# Antibody variants against a bacterial antibiotic biosynthesis monooxygenase

The target was a bacterial antibiotic biosynthesis monooxygenase: MSAVYRVDKFIVPDQAREEFWRNVRRTHAVLREQPGFLEEVLLERHSGPGRFNAVTIVKWASADDLAAARTAVEQAHRQIGFQPAEFFRTAGIEADLMNYVEVEA

The starting antibody Fv, numbered sequentially along each chain, was: VH: EVQLVQSGAEVKKPGSSVKVSCKASGGTSSTPIDSWVRQAPGQGLEWMGAINLINGVTNYAQKFQGRVTITADESTSTAYMELSSLRSEDTAVYYCARILNFGEIEMYWGQGTLVTVSS VL: NFMLTQPHSVSESPGKTVTISCTRSSGRNGLRDVQWYQQRPGSAPTTVIYEDSIRPSGVPDRFSGSIDSSSNSASLTISGLKTEDEADYYCQSYDYSKFHVIFGGGTKLTVL

In silico complex, binder last:
């Protein structure tokens, strides 16, 4: 089974920045506890003309592990009453969410 | 400014149940989660569980799963913790607390309710 | 769930500085989102630090909190110790896999 990279790209308004990263860090704390979690990288735009100013990357050992981790995150969010889609909508956050596989160099 | 006011002290016999109330007043919170924490005499703080007052979802510490039931009445802003099959080692002060409200600048504790379990 | 370990007791003289440690036992997550509570005898706990290092309004600036991710630990530092600081101190964090609340065992601070 090939490793799978979940790459989320965001356009985060300045006024939402602190709350955005707080919620990302809480979600990533759940992800780190899941089977098949390998790595994470949290990035903020340094420079350049692109639209996305925040990127989160998580490497998973398999697609099945990623699917199970998504279920665990949904459960955790229900326990604390967090609704990511509603948060993004009200805060004006745009997201591009995709899974990738590694290509040999 | 939220205040948490708990019901009064109780004396219970082994094998019975106790139900402690926690009424919230004042202030507002975007994620009102009511937690219950107990402290036996001379011992540390022990989290028992919580309820999300908005959606009613409960979350229990493994030690108390099966013995604790946490409920809420939205109309009165009151949460309840019921502990069944009481034993002498359940003698403790029981607190309600707002300690799962991430990103809030305030953490609130009730005044505590002493529950004594004796024959 | 993981454990948070604190020294059982610490002591220091008035005017001096004390540091109380809080170490997470294991797991892939580093210790984060740490609260510190002060509890005087017969009273409910009160918050002196939340979110690792933030003081609630009314808490003196001689109380400070910090995180050391390399040692998977947090610290509460109290400078300019006063006799009224004598209390039990608890650290607290979260097990994010289940959103459980985890308390340290507590530290009795004696001001001699």

All structures and binding effects described here were computed, and none was measured.

## CDR-L1 and the neighboring loops

The first mutant combined VL Arg28Asn with VL Ser97Lys, and computed binding went down. VL Arg28 had only grazed target Arg32, Gln34 and Phe37, while VL Ser97 had rested against target Glu33. The mutant could not be placed reliably, so the cause stayed unclear. The parent sequence, meaning the best design so far, was kept.

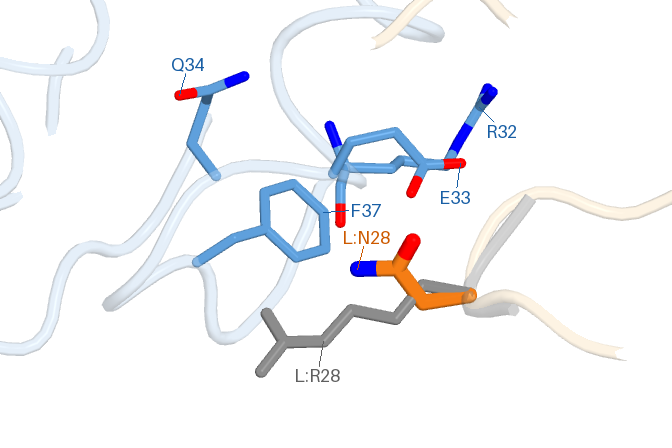
VL Arg28Asn laid onto the parent pose, with the old side chain gray, the new one orange, and target Arg32, Glu33, Gln34 and Phe37 blue. These views use one predicted model apiece and draw its polar contacts as dashes; the discussion ignores those that don't recur across predictions.

With VH Asn52His and VL Asn29Val, computed binding went down. VL Asn29 had hydrogen-bonded to target Arg32, Glu33 and the Ala29 backbone, whereas VH Asn52 had hardly engaged the target. Valine's side chain cannot form such bonds, a plausible cost, but no dependable structure emerged and the two effects could not be separated.

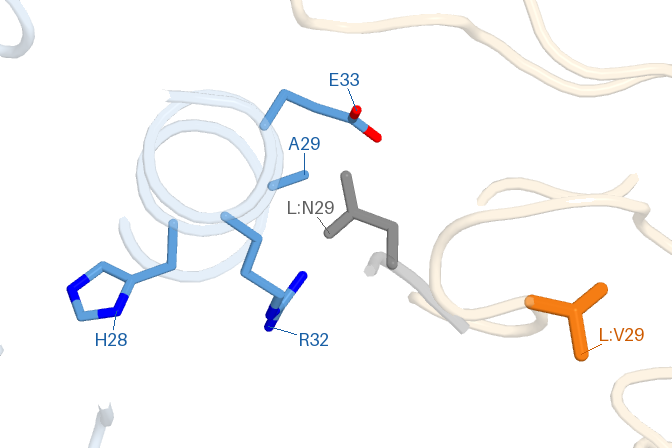
VL Asn29Val laid onto the parent pose, beside target His28, Ala29, Arg32 and Glu33.

## CDR-H3, CDR-H2 and CDR-L1

VH Phe102Asp sent computed binding down. The phenylalanine, in CDR-H3, had lain against target Arg26 and Ile80. Although the mutant's pose was uncertain, a short, charged side chain probably made a poor substitute for that nonpolar surface, even with an arginine nearby.

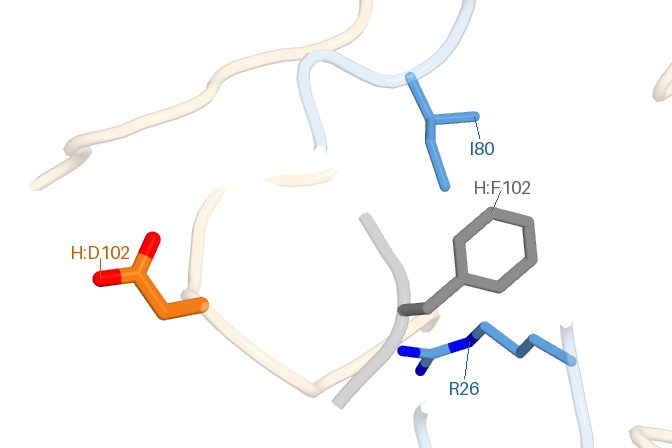
VH Phe102Asp laid onto the parent pose, with target Arg26 and Ile80.

For VH Asn52Met, computed binding went down. The asparagine, in CDR-H2, had skimmed the target from Arg78 to Gly81. Methionine may have been too long for this spot, though there was no trustworthy model to confirm it.

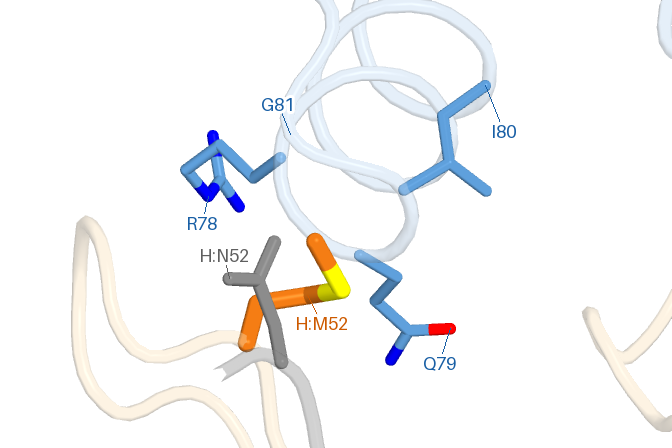
VH Asn52Met beside target Arg78, Gln79, Ile80 and Gly81.

VL Arg28Thr, tried alone, brought computed binding down. No clear pose resulted, and the arginine's faint contacts with target Arg32, Gln34 and Phe37 did little to explain the loss.

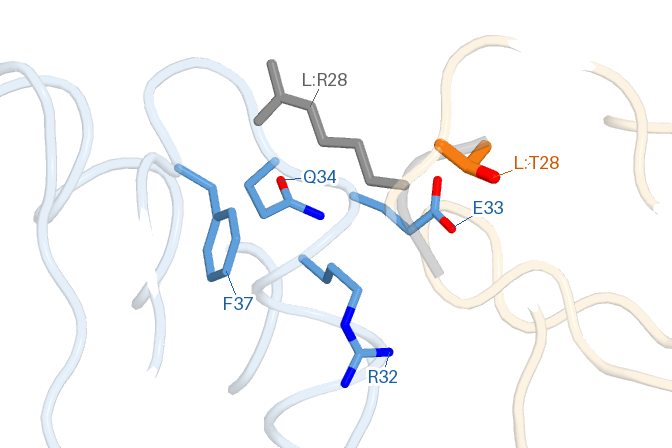
VL Arg28Thr near target Arg32, Glu33, Gln34 and Phe37.

## CDR-H2 and CDR-L2

When VH Asn52Thr was paired with VL Ile54Lys, computed binding went up sharply. VH Thr52 hydrogen-bonded to the backbone of target Gln79, which asparagine had only brushed. VL Lys54 formed a salt bridge with target Glu18 where isoleucine had made no lasting contact, although it also approached the like-charged target Arg22. Elsewhere, the VH Gly103 backbone gained a hydrogen bond to that arginine.

Each mutation added a polar interaction at an underused position, so either or both could have driven the gain. Both were carried forward in the new parent sequence.

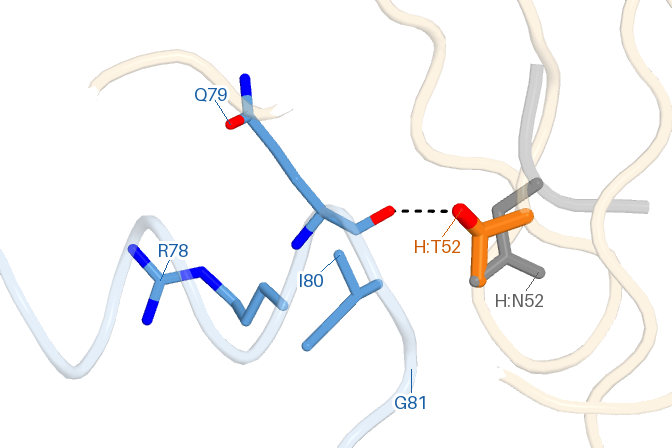
VH Asn52Thr with target Arg78, Gln79, Ile80 and Gly81.

## Around target Ala29 and Ile80

VH Ile33Pro with VL Asn29His took computed binding far down. VH Ile33 had leaned on target Ile80, and VL Asn29 had held its hydrogen bonds to target Ala29, Arg32 and Glu33. Proline might have distorted CDR-H1, and histidine might have fitted those bonds poorly, but the complex could not be modelled with confidence.

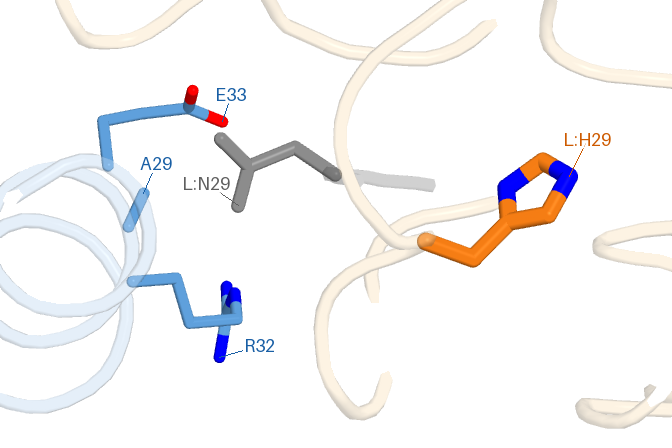
VL Asn29His beside target Ala29, Arg32 and Glu33.

The next mutant carried VL Asn29Tyr and VL Ser97Val, and its computed binding went down. VL Val97 still touched target Glu33, but VL Tyr29 found no stable partner. The pose shifted, and hydrogen bonds from other antibody residues to target Arg22, Arg26 and Arg32 disappeared. The bulky ring seemed unable to replace the compact amide that had anchored CDR-L1.

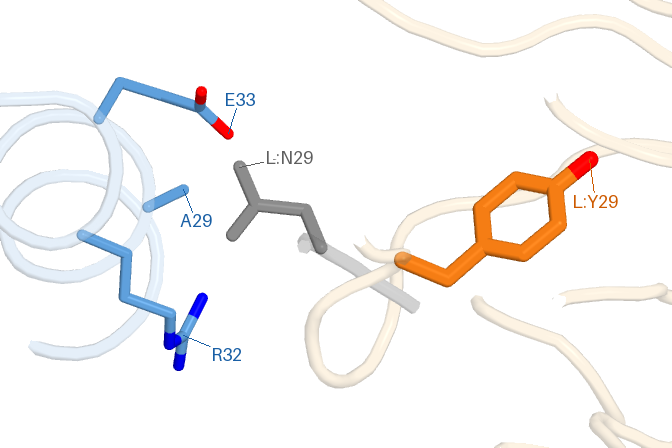
VL Asn29Tyr with target Ala29, Arg32 and Glu33.

## The aromatic residues of CDR-L3

VL Tyr96Phe and VL Phe99Asn together left computed binding about level. VL Phe96 kept the contact with target Arg26 but lost the one with Ala29. VL Asn99 stayed against target Ile80 and exchanged packing on target Ala76 for hydrogen bonds to its backbone and to target Gln79. New polar contacts may have offset the lost packing, and neither mutation was kept.

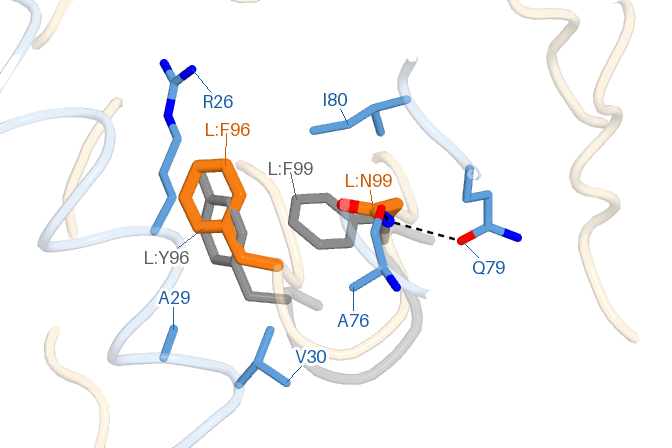
VL Phe99Asn and VL Tyr96Phe among target Arg26, Ala29, Val30, Ala76, Gln79 and Ile80.

After VL Asp33Tyr and VL Tyr96Leu, computed binding went down. The salt bridge from VL Asp33 to target Arg26 gave way to simple packing, and VL Leu96 reached target Ala29 but no longer Arg26. The VH Phe102 backbone also lost its hydrogen bond to that arginine. Together these changes suggested that target Arg26 was best served by a negative charge and aromatic cover.

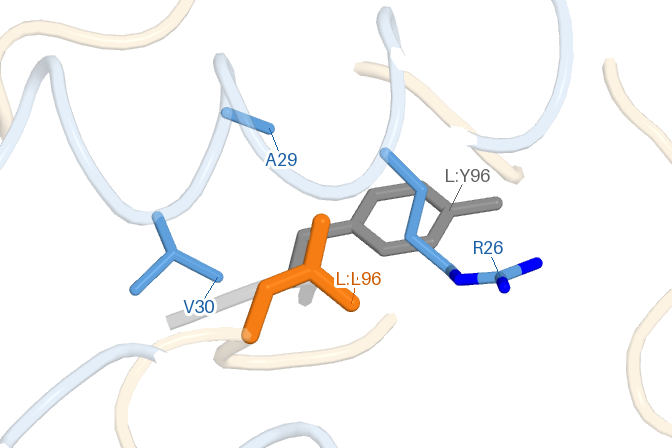
VL Tyr96Leu near target Arg26, Ala29 and Val30.

## VH loops along target Arg78 to Gly81

With VH Thr31Asn, computed binding was essentially unchanged. Asparagine hydrogen-bonded to the backbone of target Gly81, which threonine had scarcely reached, and VL Ser97 gained a bond to target Glu33. A new hydrogen bond may bring little when it merely replaces one to water. The parent sequence stayed as it was.

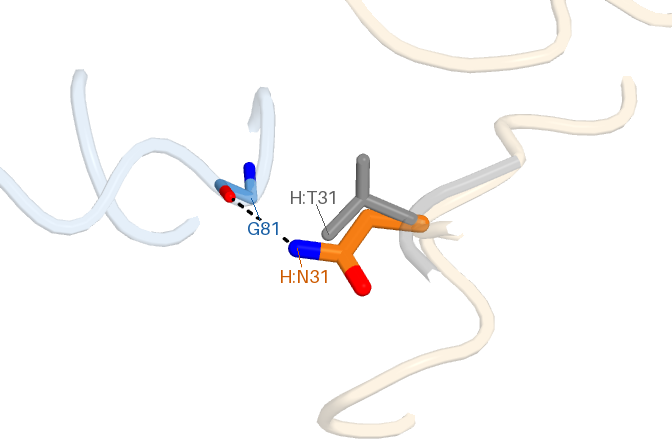
VH Thr31Asn beside target Gly81.

Combining VH Thr52Ile with VH Asn59Asp drove computed binding steeply down. Isoleucine lacked the hydroxyl that could bond to the target Gln79 backbone, and aspartate put a charge where VH Asn59 had lightly touched the same residue. Either could have hurt, and the mutant's placement was too uncertain to tell.

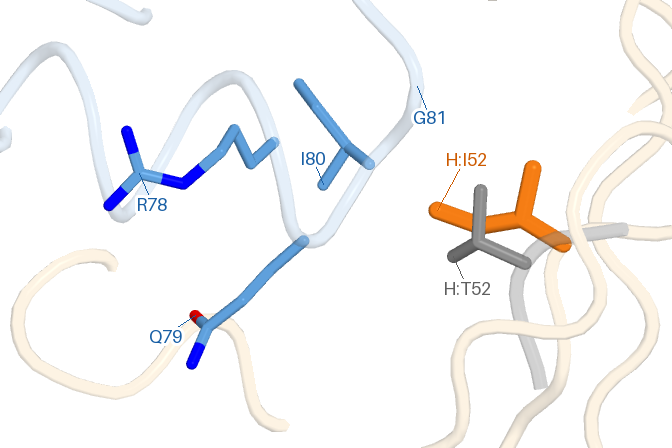
VH Thr52Ile near target Arg78, Gln79, Ile80 and Gly81.

For VH Thr52Ser plus VH Phe102Ile, computed binding went down by a wide margin. Serine retained a hydroxyl yet lost the bond to the target Gln79 backbone, perhaps because threonine's methyl group had helped orient it. VH Ile102 kept none of phenylalanine's contacts with target Arg26 and Ile80, possibly owing to its shorter, branched shape. Two seemingly conservative mutations had thus loosened two anchors, and new contacts between VH Asn59 and target Gln79 did not compensate.

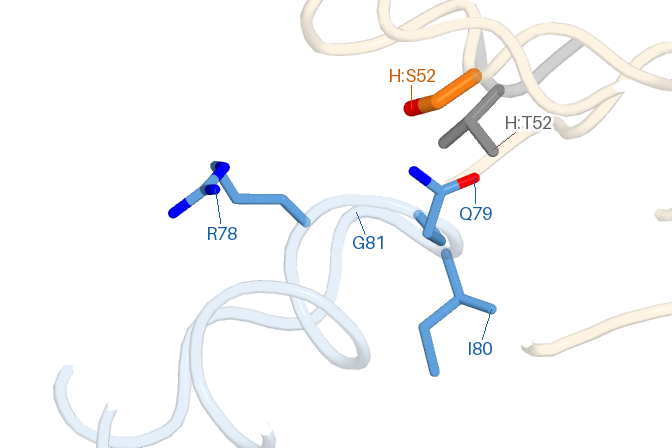
VH Thr52Ser with target Arg78, Gln79, Ile80 and Gly81.

## The target helix bearing Arg22, Arg25 and Arg26

VL Arg32Leu made computed binding go up. The antibody's arginine had pressed against target Arg25, bringing two positive charges together. Leucine packed against both target Arg25 and Arg26, probably relieving the repulsion while covering the nonpolar parts of their side chains. VL Glu51 also gained a salt bridge with target Arg26 and contact with Arg22, although VH Gly103 lost its bond to the latter. The mutation joined the parent sequence.

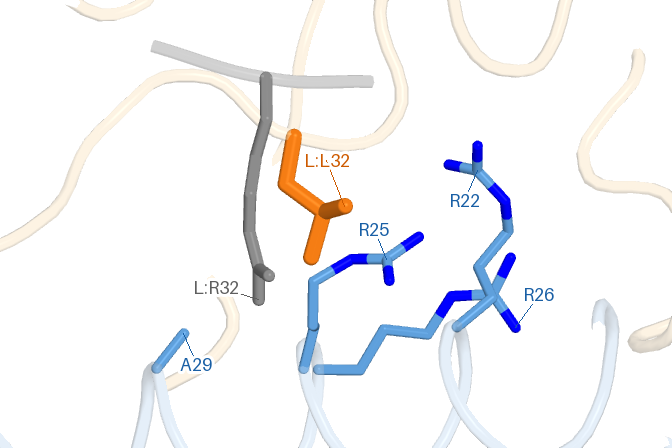
VL Arg32Leu facing target Arg22, Arg25, Arg26 and Ala29.

## CDR-H2 and CDR-H3

With VH Asn59Glu and VH Ile105Trp, computed binding went down. VH Glu59 hydrogen-bonded to target Gln79 in place of packing against it, and VH Trp105 lay on target Arg26 as isoleucine had. Despite some added packing elsewhere, VL Glu51 lost its contacts with target Arg22 and Arg26. The large indole may have disturbed that charged cluster, though its effect was not isolated.

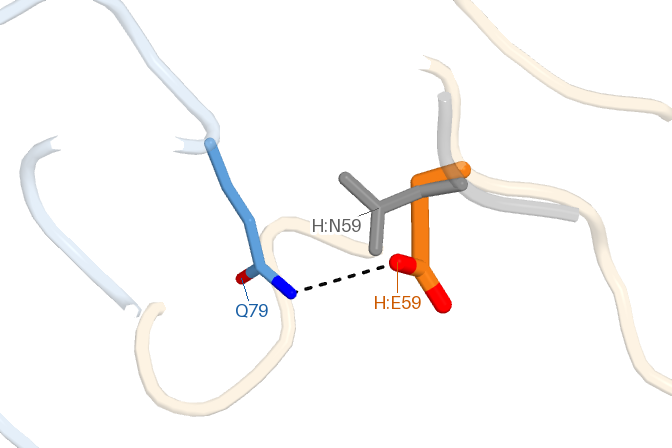
VH Asn59Glu beside target Gln79.

A mutant bearing VH Asn55Glu and VL Lys98Ser saw computed binding go down. VH Glu55 touched target Arg78 but lacked asparagine's hydrogen bond to its backbone, and the bond from VH Thr52 to target Gln79 vanished too. VL position 98 remained at the fringe of that glutamine. Glutamate cannot normally donate a hydrogen bond to a backbone carbonyl, which offered one plausible explanation.

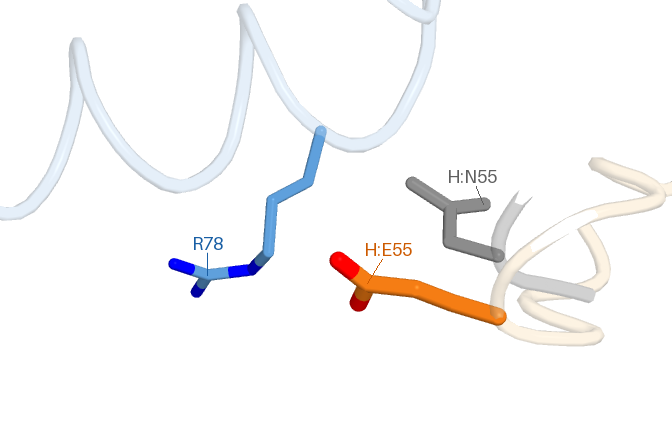
VH Asn55Glu beside target Arg78.

When VH Phe102Met accompanied VH Ile105Leu, computed binding went up. VH Met102 preserved the backbone hydrogen bond to target Arg26 and packed against both Arg26 and Ile80, whereas phenylalanine in the parent sequence had packed only against Ile80. VH Leu105 drew back from target Arg26, VL Glu51 lost its salt bridge there, and VH Thr52 gained contact with target Ile80.

Flexible methionine may have fitted better between its two partners, but the gain could be assigned only to the pair. Both mutations entered the parent sequence.

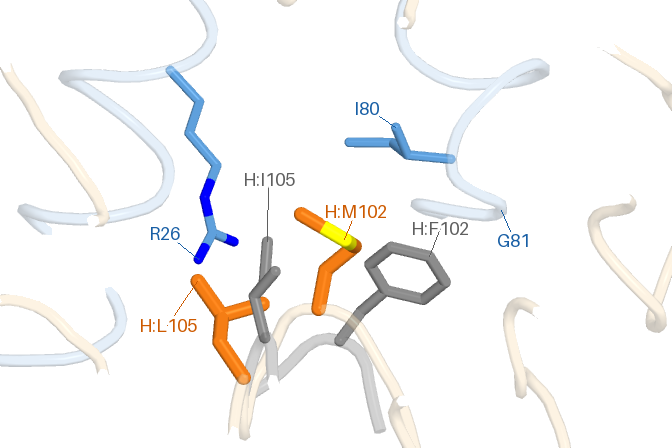
VH Phe102Met and VH Ile105Leu with target Arg26, Ile80 and Gly81.

## CDR-L1 and CDR-L3

VL Asn29Trp together with VL Phe99Tyr sent computed binding far down. Tryptophan retained none of the bonds to target Ala29, Arg32 and Glu33. VL Tyr99 lay against target Ala76 and Ile80 but lost the backbone hydrogen bond to target Gln79. The antibody shifted, separating VL Leu32 from target Arg26 and breaking the VL Asp33 salt bridge to it. A large ring at VL position 29 again seemed to unseat CDR-L1, although the second mutation may have contributed.

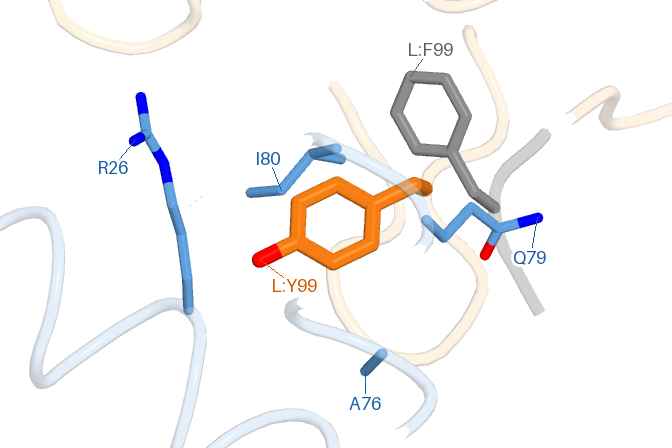
VL Phe99Tyr near target Arg26, Ala76, Gln79 and Ile80.

## The whole interface

The best design carried VH Asn52Thr, Phe102Met and Ile105Leu with VL Arg32Leu and Ile54Lys. Its computed binding had gone up greatly from the start, and its interface was predicted with confidence.

Its sequence was: VH: EVQLVQSGAEVKKPGSSVKVSCKASGGTSSTPIDSWVRQAPGQGLEWMGAITLINGVTNYAQKFQGRVTITADESTSTAYMELSSLRSEDTAVYYCARILNMGELEMYWGQGTLVTVSS VL: NFMLTQPHSVSESPGKTVTISCTRSSGRNGLLDVQWYQQRPGSAPTTVIYEDSKRPSGVPDRFSGSIDSSSNSASLTISGLKTEDEADYYCQSYDYSKFHVIFGGGTKLTVL

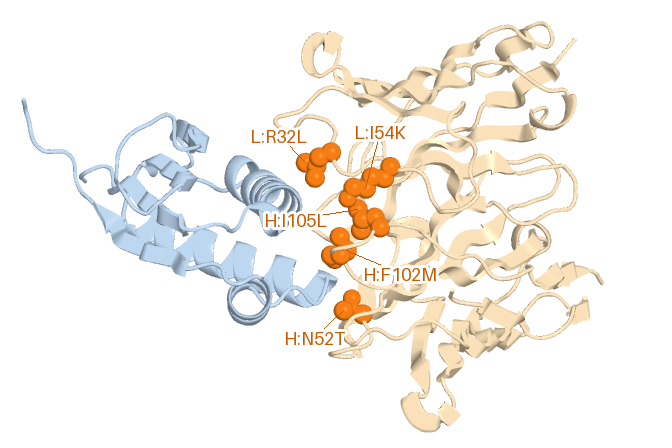
The final complex, with the target pale blue, the antibody pale orange and the side chains that differ from the start as orange spheres.

Along the target's arginine-rich helix, the predictions favored complementary charges and nonpolar cover. Acidic VL Asp33, Glu51 and Asp52 paired with target Arg22, VL Asp33 also held target Arg26, and VL Lys54 met target Glu18. Leucine was preferred to arginine at VL position 32, with an aromatic ring at VL position 96 against target Arg26.

Around target Ile80, they favored hydrophobic packing from VH Ile33, VH Met102 and VL Phe99, with VH position 102 long enough to reach target Arg26 as well. Small hydrogen-bond donors, VH Thr52 and Asn55, suited the backbone of target Gln79 and Arg78, while VH Val57 and Asn59 covered that glutamine. Near target Ala29, Arg32 and Glu33, they favored keeping VL Arg28 and the compact amide of VL Asn29.

The clearest things to avoid, from single mutations, were a positive charge facing target Arg25, aspartate at VH position 102, methionine at VH position 52 and threonine at VL position 28. Less directly, the predictions for paired mutations argued against replacing VL Asn29 or Asp33, adding acidic residues at VH positions 55 and 59, or placing isoleucine at VH position 52 or 102.